# A minibinder for an Rpn family nuclease from Microcystis aeruginosa

The target was an Rpn family recombination-promoting nuclease/putative transposase from Microcystis aeruginosa.

Target sequence: MSPSELSLEPIRADALILLESDQMILHLEFQTDSDPKMSFRMLDYRTRVYRRFPKKTMRQVVIYLKETSSPLVQENAFILPNTRHEYEVLRLWEIAAEEMLGLSGFLPLANLGKTSNRPEILRQVAAKIDNIEGRTEKSNLAAATAILAVLVFK

Starting binder: SEIRVYFESKFLDFSFTVKISGSAKDTLEEIYKQAEKKAKKKAKKKKNKEEIKLAILKMQIVYKAFDKNDFDEII

This is the structural model for those sequences.
Amino acid sequence: MSPSELSLEPIRADALILLESDQMILHLEFQTDSDPKMSFRMLDYRTRVYRRFPKKTMRQVVIYLKETSSPLVQENAFILPNTRHEYEVLRLWEIAAEEMLGLSGFLPLANLGKTSNRPEILRQVAAKIDNIEGRTEKSNLAAATAILAVLVFK
Amino acid sequence: SEIRVYFESKFLDFSFTVKISGSAKDTLEEIYKQAEKKAKKKAKKKKNKEEIKLAILKMQIVYKAFDKNDFDEII
């Protein structure tokens, strides 16, 4: 094993996604690690959205992918005197993995969920992916599951 | 009616618009297809193929994780 292989940088899944409709804006933040600036970033985007679309409602969600003891992932608001901005937080390791297996939209995330039997969850995810008929969708879901598995097994 | 989609990460950003036509499921499938197309186009121009695959993954997670209640509310 070369020295460069010993210092592998962790895979990061950080991304921002905005979905804008006529009635509302959905703002999603995917986070691998905690970020001390996250609560301020959520407020910052809330004000930018208000300036451009003052009549639209907004839903904001931070999705934490990798389990951590950091108190930062427990924050769900930016707080100053006379200022409070709240947003939603999902910590995937607190959601039962079996619940995500039962929901087709959650299949790639299921291996990040709460379980007492990680190898069994991974086997079930793989089995469900094998049953998918579309070759491109099957390949993408398998790749997604493998990439995300790094967050749990390393 | 339309949905405008913005994606931003360290190495990749893109945006596009899809028409709301039919069910929320059909709309989300079109969002995924356009996101995949945009991300793959960027992959051919850049050497960071792993970041491009992660962008496709994140859009697929949005499609799969939020295709029920969240998109019904946005529509």
């Amino acid at each position: 094993m070369s020295p460069s292989e010993l210092s592998l940088e962790p895979i990061r899944a950080d991304a921002l996604i905005l979905l804008e409709s006529d009635q509302m804006i959905l703002h999603l933040e995917f986070q691998t690690d905690s970020d001390p600036k996250m609560s301020f970033r959520m407020l910052d985007y809330r004000t930018r959205v208000y300036r451009r679309f003052p009549k639209k409602t907004m839903r904001q969600v931070v999705i934490y992918l990798k389990e951590t003891s950091s108190p930062l992932v427990q924050e769900n608001a930016f707080i100053l005197p006379n200022t409070r901005h709240e947003y939603e937080v999902l910590r995937l390791w607190e959601i039962a993995a079996e619940e995500m297996l039962g929901l087709s939209g959650f299949l790639p995330l299921a291996n990040l969920g709460k379980t007492s039997n990680r190898p069994e969850i991974l086997r079930q995810v793989a089995a469900k992916i094998d049953n998918i008929e579309g070759r491109t969708e099957k390949s993408n879901l398998a790749a997604a599951t493998a990439i995300l598995a790094v967050l749990v097994f390393k | 009616s339309e949905i405008r989609v913005y994606f931003e990460s360290k190495f990749l950003d893109f945006s596009f618009t899809v028409k709301i036509s039919g069910s929320a499921k059909d709309t989300l499938e079109e969002i995924y297809k356009q996101a995949e197309k945009k991300a793959k186009k960027k992959a051919k121009k850049k050497k960071n193929k792993e970041e491009i695959k992660l962008a496709i993954l994140k859009m697929q997670i949005v499609y799969k994780a939020f295709d029920k209640n969240d998109f019904d509310e946005i529509i």

All structures and outcomes below were predicted by a model, and none was verified by measurement.

## The end of the second helix and the first strand

Trial 1 made the mutation N69F at the end of the binder's second helix, where asparagine had no lasting contact with the target. Predicted affinity increased, and the variant became the current lead. F69 formed a backbone hydrogen bond to target R59, while binder K58 lost its bond to the backbone of target D14, and binder V62 and F66 drew away from target L28. A backbone bond needs no aromatic ring, so these contacts did not readily explain the gain.

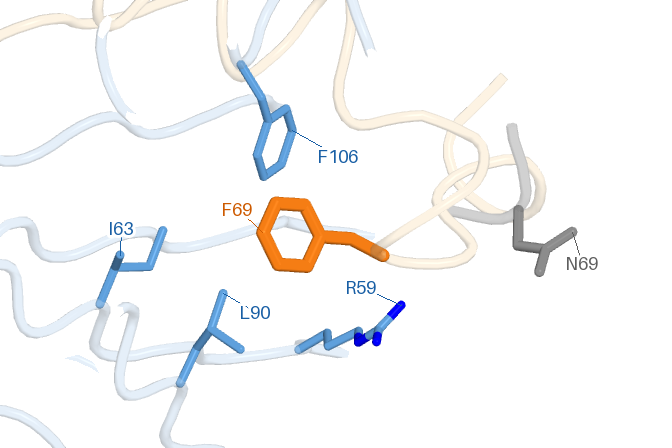
N69F near target R59, I63, L90 and F106, with the old binder laid onto the new pose, the old side chain in gray, the new one in orange and target residues in blue. The close-ups each come from a single predicted structure, whose polar contacts are dashed; a bond that most other predictions lack is treated as absent in the text.

Trial 2 tested R4K in the binder's first strand. The arginine held target E20 through both a backbone hydrogen bond and a salt bridge. Predicted affinity was essentially unchanged, and the current lead stayed. Lysine kept the backbone bond and rested against E20 without the salt bridge, suggesting that strand pairing mattered more than that ion pair.

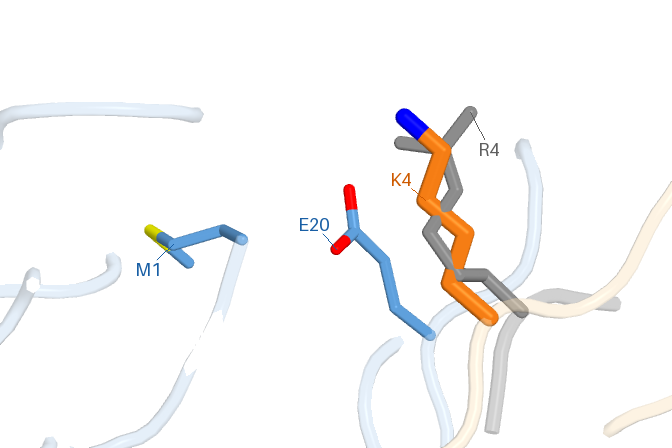
R4K beside target M1 and E20.

Trial 3 combined Y6F/K53P. Binder Y6 paired its backbone with target L18 and lay against its side chain, while K53, in the second helix, touched target A143. Computed binding went down sharply. The model could not place the variant reliably, so no new contacts could be read. Proline lacks the amide hydrogen that a helix needs, making K53P the likelier cause, although the pair did not separate the two effects.

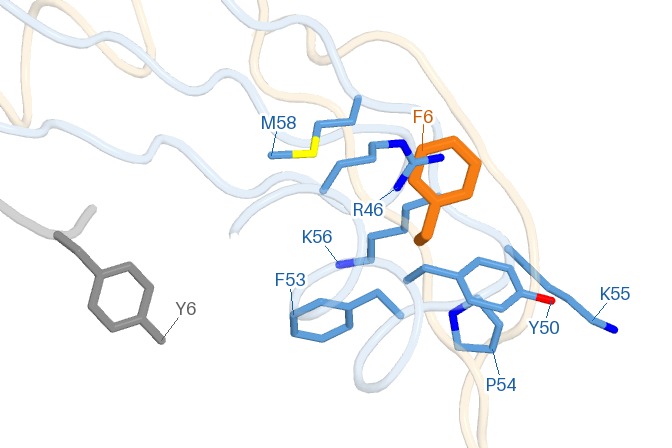
Y6F, with the variant laid onto the earlier design's pose, shown with target residues including R46, Y50 and F53.

In trial 4, E2F/A65K changed a strand residue that only grazed target E20, S21 and D22, and a second-helix alanine that sat against target F106. The predicted effect was negative. F2 remained peripheral, K65 still met F106, and binder F69 gained contact with target R59. A long, charged side chain may have suited the hydrophobic surroundings of position 65 poorly, but E2F could also have contributed.

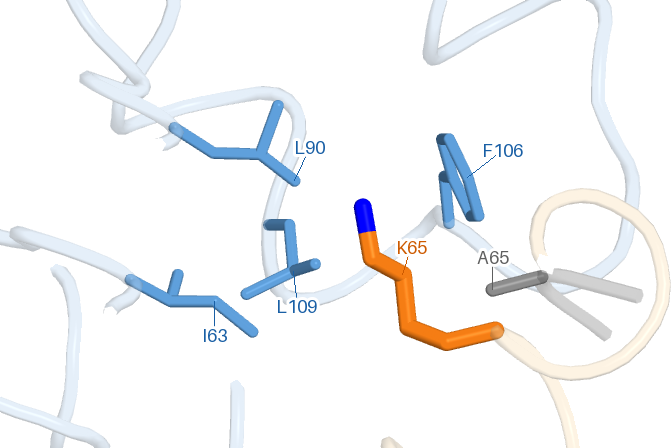
A65K among target I63, L90, F106 and L109.

Trial 5 shortened a strand residue with I3V, where isoleucine had only brushed target L19, E20 and S21. Computed binding held about level, and the mutation was not kept. Valine made the same faint contacts. Both residues are branched at the beta carbon and favor strands, which probably made them interchangeable here.

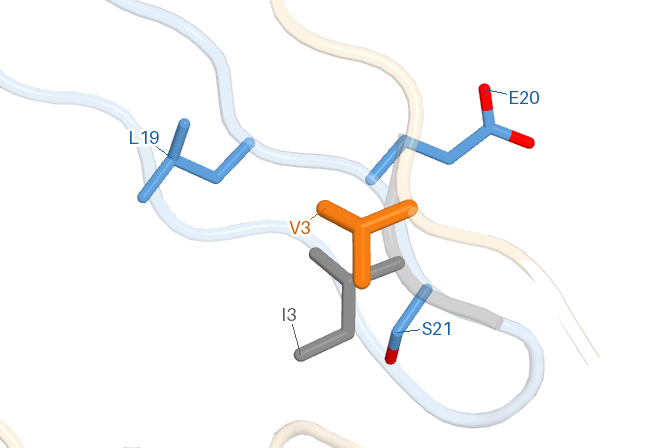
I3V next to target L19, E20 and S21.

## The face against the target's strands and the adjoining loop

Trial 6 introduced Y6F/M59F. Binder Y6 lay along target L18, and M59 reached from the second helix to target I17. Predicted affinity was much higher, and this variant became the current lead, carrying N69F with it.

F6 kept the pairing and packing with L18 and also touched target M1, S2 and P3, while F59 stayed on I17. Elsewhere, binder I3 settled onto target L19, K64 met target F106, and K68 formed a salt bridge with target E99. A rigid ring may have covered I17 better than flexible methionine, and removing the hydroxyl at position 6 may have eased nonpolar packing. Neither mutation could be credited alone, but the tolerance of Y6F here strengthened the case against the proline in trial 3.

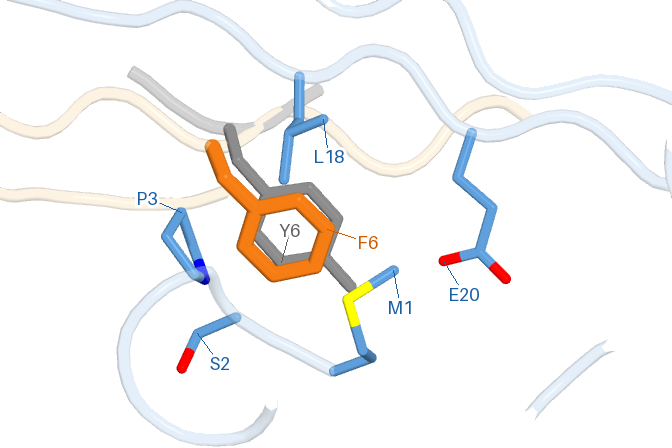
Y6F with target M1, S2, P3, L18 and E20.

Trial 7 placed K10P in the loop after the binder's first strand, where lysine sat near the like charge of target R12. By the model, the variant was less likely to bind. P10 only skimmed target D14. New contacts appeared, including a hydrogen bond from binder E8 to target Y45, but binder I61 left target F30, K64 left target F106, and the K68 salt bridge broke. Any relief from repulsion was apparently outweighed, perhaps because proline constrained the loop.

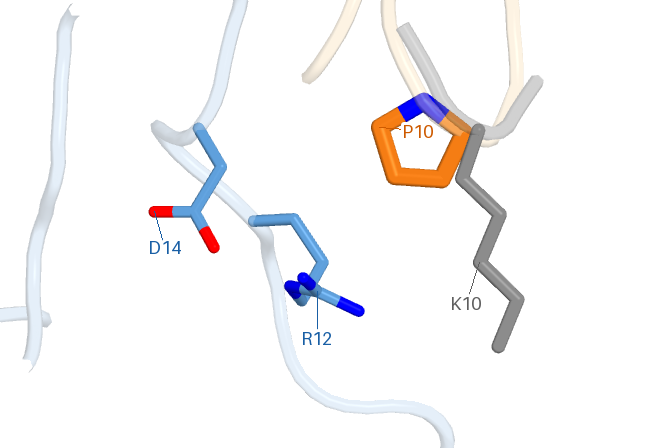
K10P near target R12 and D14.

Trial 8 paired I3S/A65Y. In the current lead, binder I3 rested on target L19 and A65 on target F106. Predicted affinity decreased greatly, and the model found no trustworthy arrangement for the complex. Serine offered less hydrophobic surface and strand preference than isoleucine, while tyrosine may have been too large for the alanine's space. Crowding would also fit the A65K result, though neither trial isolated position 65.

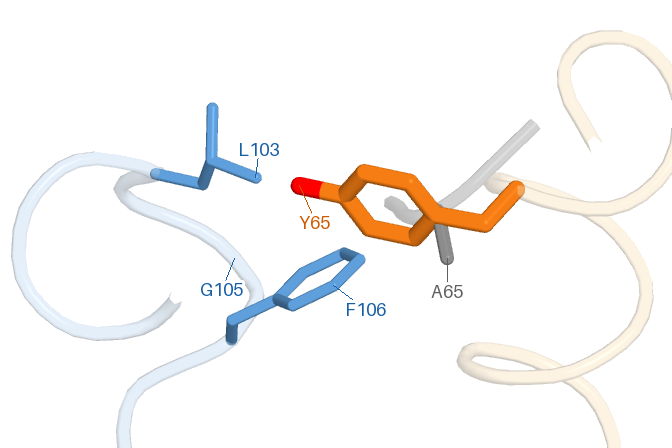
A65Y, with the variant laid onto the earlier design's pose, beside target L103, G105 and F106.

## Aromatic and charged residues across the interface

Trial 9 applied F59M/K68A to the second helix. Binder F59 covered target I17, and K68 lay across target I95 and F106 while forming its salt bridge with E99. The predicted effect was strongly negative. M59 made no persistent target contact, and A68 kept only F106. Binder K64 also lost target F106, and F69 lost target I95. Removing hydrophobic packing and an ion pair together plausibly loosened the helix, with each mutation's share unknown.

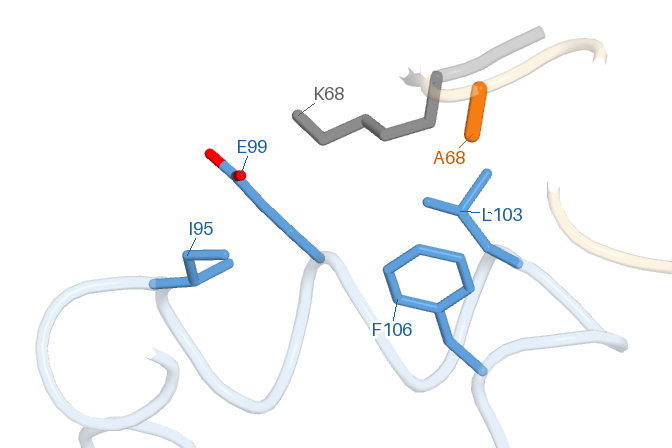
K68A with target I95, E99, L103 and F106.

Trial 10 tried the chemically conservative pair F59L/E73D. Binder F59 contacted target I17, while E73, in the C-terminal loop, touched target M24 and formed a salt bridge with target R59. Computed binding dropped steeply. L59 scarcely reached I17, and D73 lost R59 and only grazed M24. The salt bridge from binder K68 also disappeared, although binder E36 gained a hydrogen bond to target N140. Both replacements kept their chemical class but were shorter, so lost reach was a likely explanation.

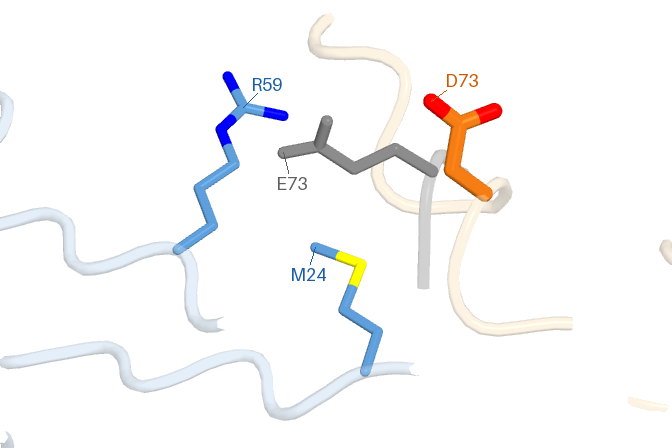
E73D near target M24 and R59.

In trial 11, K10G/F59Y replaced the binder lysine near target R12 and the ring on target I17. Predicted affinity was far lower. The binder shifted, and neither new residue held a contact with the target. Binder E8, L57 and K58 lost their packing on target L16, L148 and A15, respectively. Tyrosine's hydroxyl may have been hard to accommodate at a nonpolar site, and glycine may have made the loop too flexible.

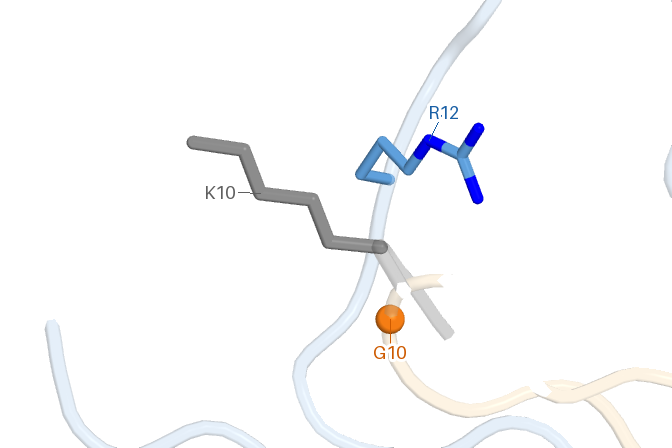
K10G near target R12.

Trial 12 introduced two tryptophans with K10W/V62W. Binder K10 lay close to target R12, and V62, in the second helix, only lightly touched target I17 and L28. The model rated the variant much less likely to bind. W10 found no stable partner, whereas W62 spread across target I17, L19, L28 and F30. The binder moved, losing contacts from its I3, S9 and K53 to target L19, A15 and I147. The large ring at 62 may have wedged the surfaces apart, improving local packing at the expense of the overall fit, though W10 could have shared the blame.

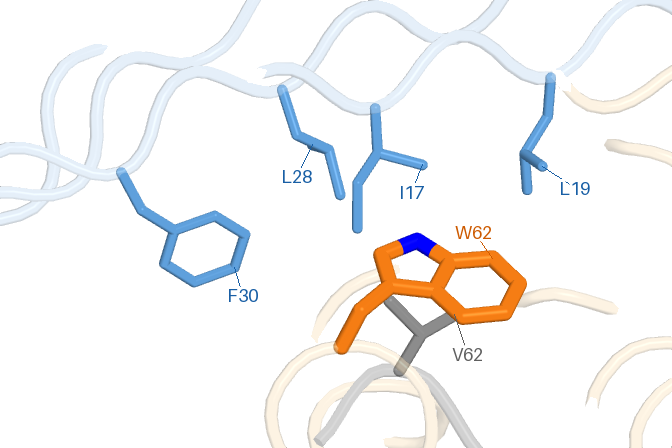
V62W among target I17, L19, L28 and F30, with the old binder laid onto the new pose.

Trial 13 removed two rings through F6V/F69G. Binder F6 paired with target L18 and touched the target's N-terminus. F69 bonded to target R59 through its backbone and, in the current lead, also lay against target L90 and I95. Predicted affinity decreased markedly. The binder repositioned, V6 kept only target S2 and P3, and G69 lost its hold on the target. Smaller side chains probably left both hydrophobic patches uncovered, and glycine may also have weakened the helix end.

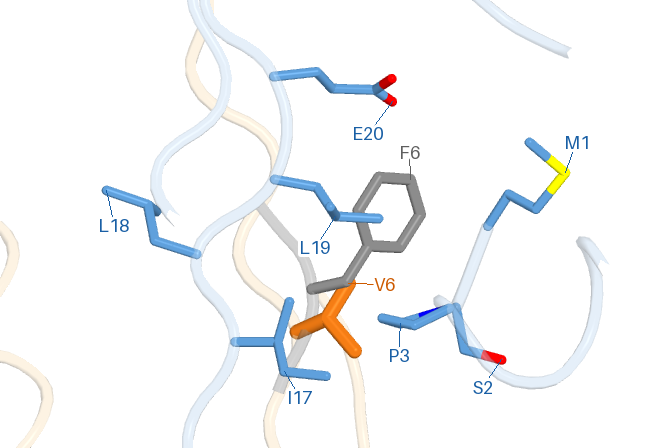
F6V with target M1, S2, P3 and I17 through E20.

## Around target A15 and L26

Trial 14 made F7Y/K58H. Binder F7, in the first strand, rested on target A15 and I17, while K58, in the second helix, touched target A15 and F30. Computed binding went up, and both mutations joined the current lead. Y7 kept the contacts of phenylalanine. H58 retained those of lysine, added packing on target A13 and hydrogen-bonded to its backbone, while binder I61 gained target F106. Histidine's compact ring can both pack and hydrogen-bond, which plausibly suited this junction of loop and strand, but its effect was not separated from that of F7Y.

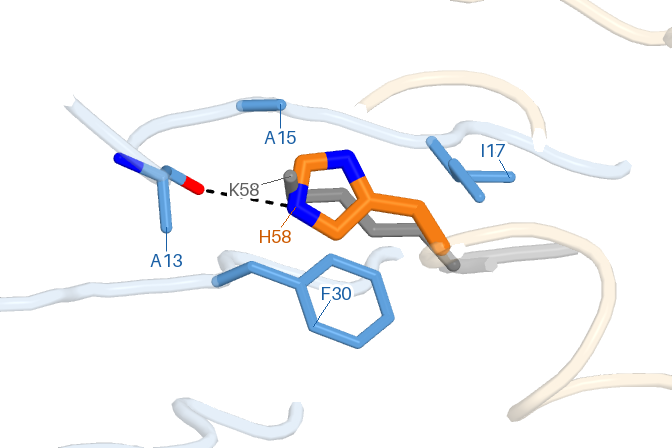
K58H with target A13, A15, I17 and F30.

Trial 15 tested F71M in the binder's C-terminal loop, where the ring spanned target L26 and L28. Predicted affinity was lower. Methionine kept L26 but lost L28. Binder I3 also left target L19, I61 left target F106, and the K68 salt bridge to target E99 broke. The broad, rigid ring probably seated this end of the binder better than a flexible chain did.

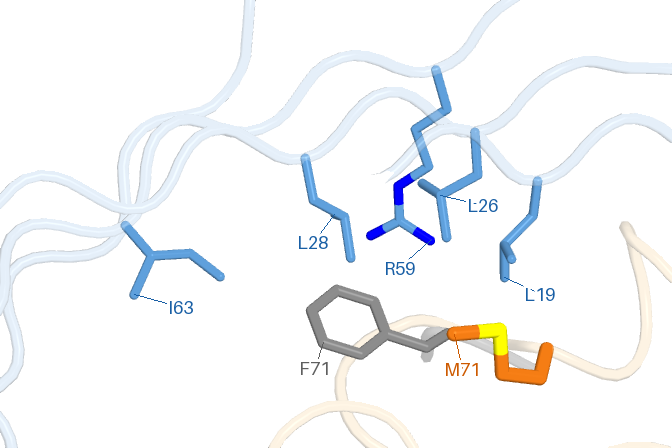
F71M among target L19, L26, L28, R59 and I63.

Trial 16 combined E50A/F71M, changing a second-helix glutamate with no regular target contact along with the ring on target L26 and L28. The predicted effect was negative. A50 also made no lasting contact, and M71 touched target L19 and L26 but not L28. The losses elsewhere matched trial 15, suggesting that F71M drove the result and E50A did little to offset it.

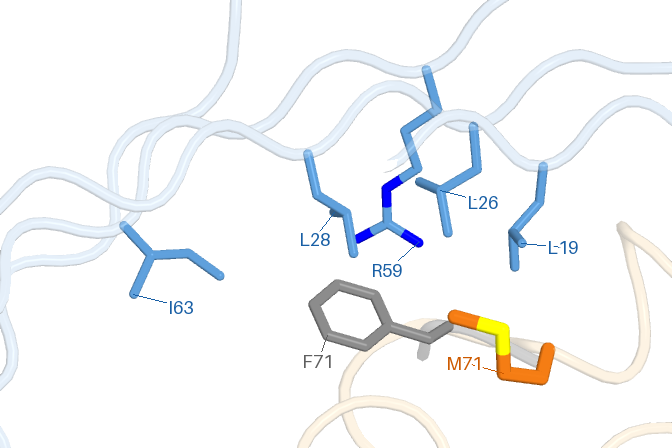
F71M, from the E50A/F71M variant, with target L19, L26, L28, R59 and I63.

## The resulting design

The best design was the trial 14 variant, carrying Y6F/F7Y/K58H/M59F/N69F. Its interface was modelled with confidence, and its predicted affinity was much higher than that of the starting binder.

Final binder: SEIRVFYESKFLDFSFTVKISGSAKDTLEEIYKQAEKKAKKKAKKKKNKEEIKLAILHFQIVYKAFDKFDFDEII

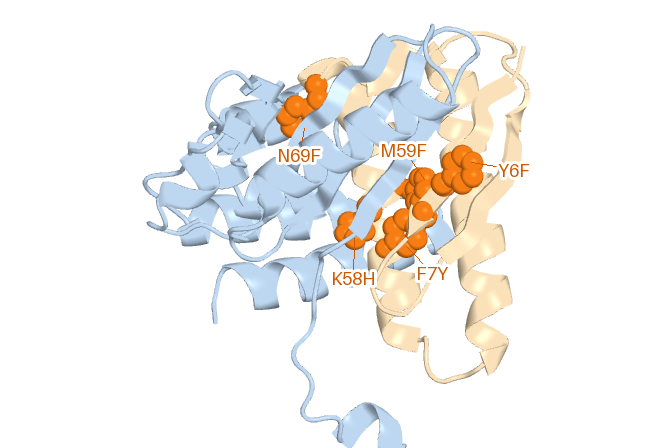
The final complex, with the target in pale blue, the binder in pale orange and side chains that differ from the start as orange spheres.

## What the predictions favored against this target

The predictions favored a binder strand whose positions 4, 6 and 8 paired with the backbone of target E20, L18 and L16, supported by a largely hydrophobic helix face. Phenylalanine suited binder position 69, near target L90 and I95, and position 71, across target L26 and L28. Only these two preferences rested on single mutations. Paired mutations supported phenylalanine at 6 on target L18 and at 59 on target I17, and tyrosine at 7 together with histidine at 58 around target A13 and A15. Binder L57 and I61 completed the hydrophobic face around target F106 but were not varied.

At the edges, the favored designs kept long charged side chains, with binder K68 reaching target E99 and E73 reaching target R59. Position 3 accepted isoleucine or valine, and position 4 arginine or lysine.

The predictions argued against proline at binder position 10 and methionine at 71. Less directly, they disfavored proline within the second helix, bulky residues at 62 or 65, glycine or tryptophan at 10, and methionine, leucine or tyrosine at 59. Overall, they favored side chains that covered the target's hydrophobic patches without displacing the paired strand or the helix beside it.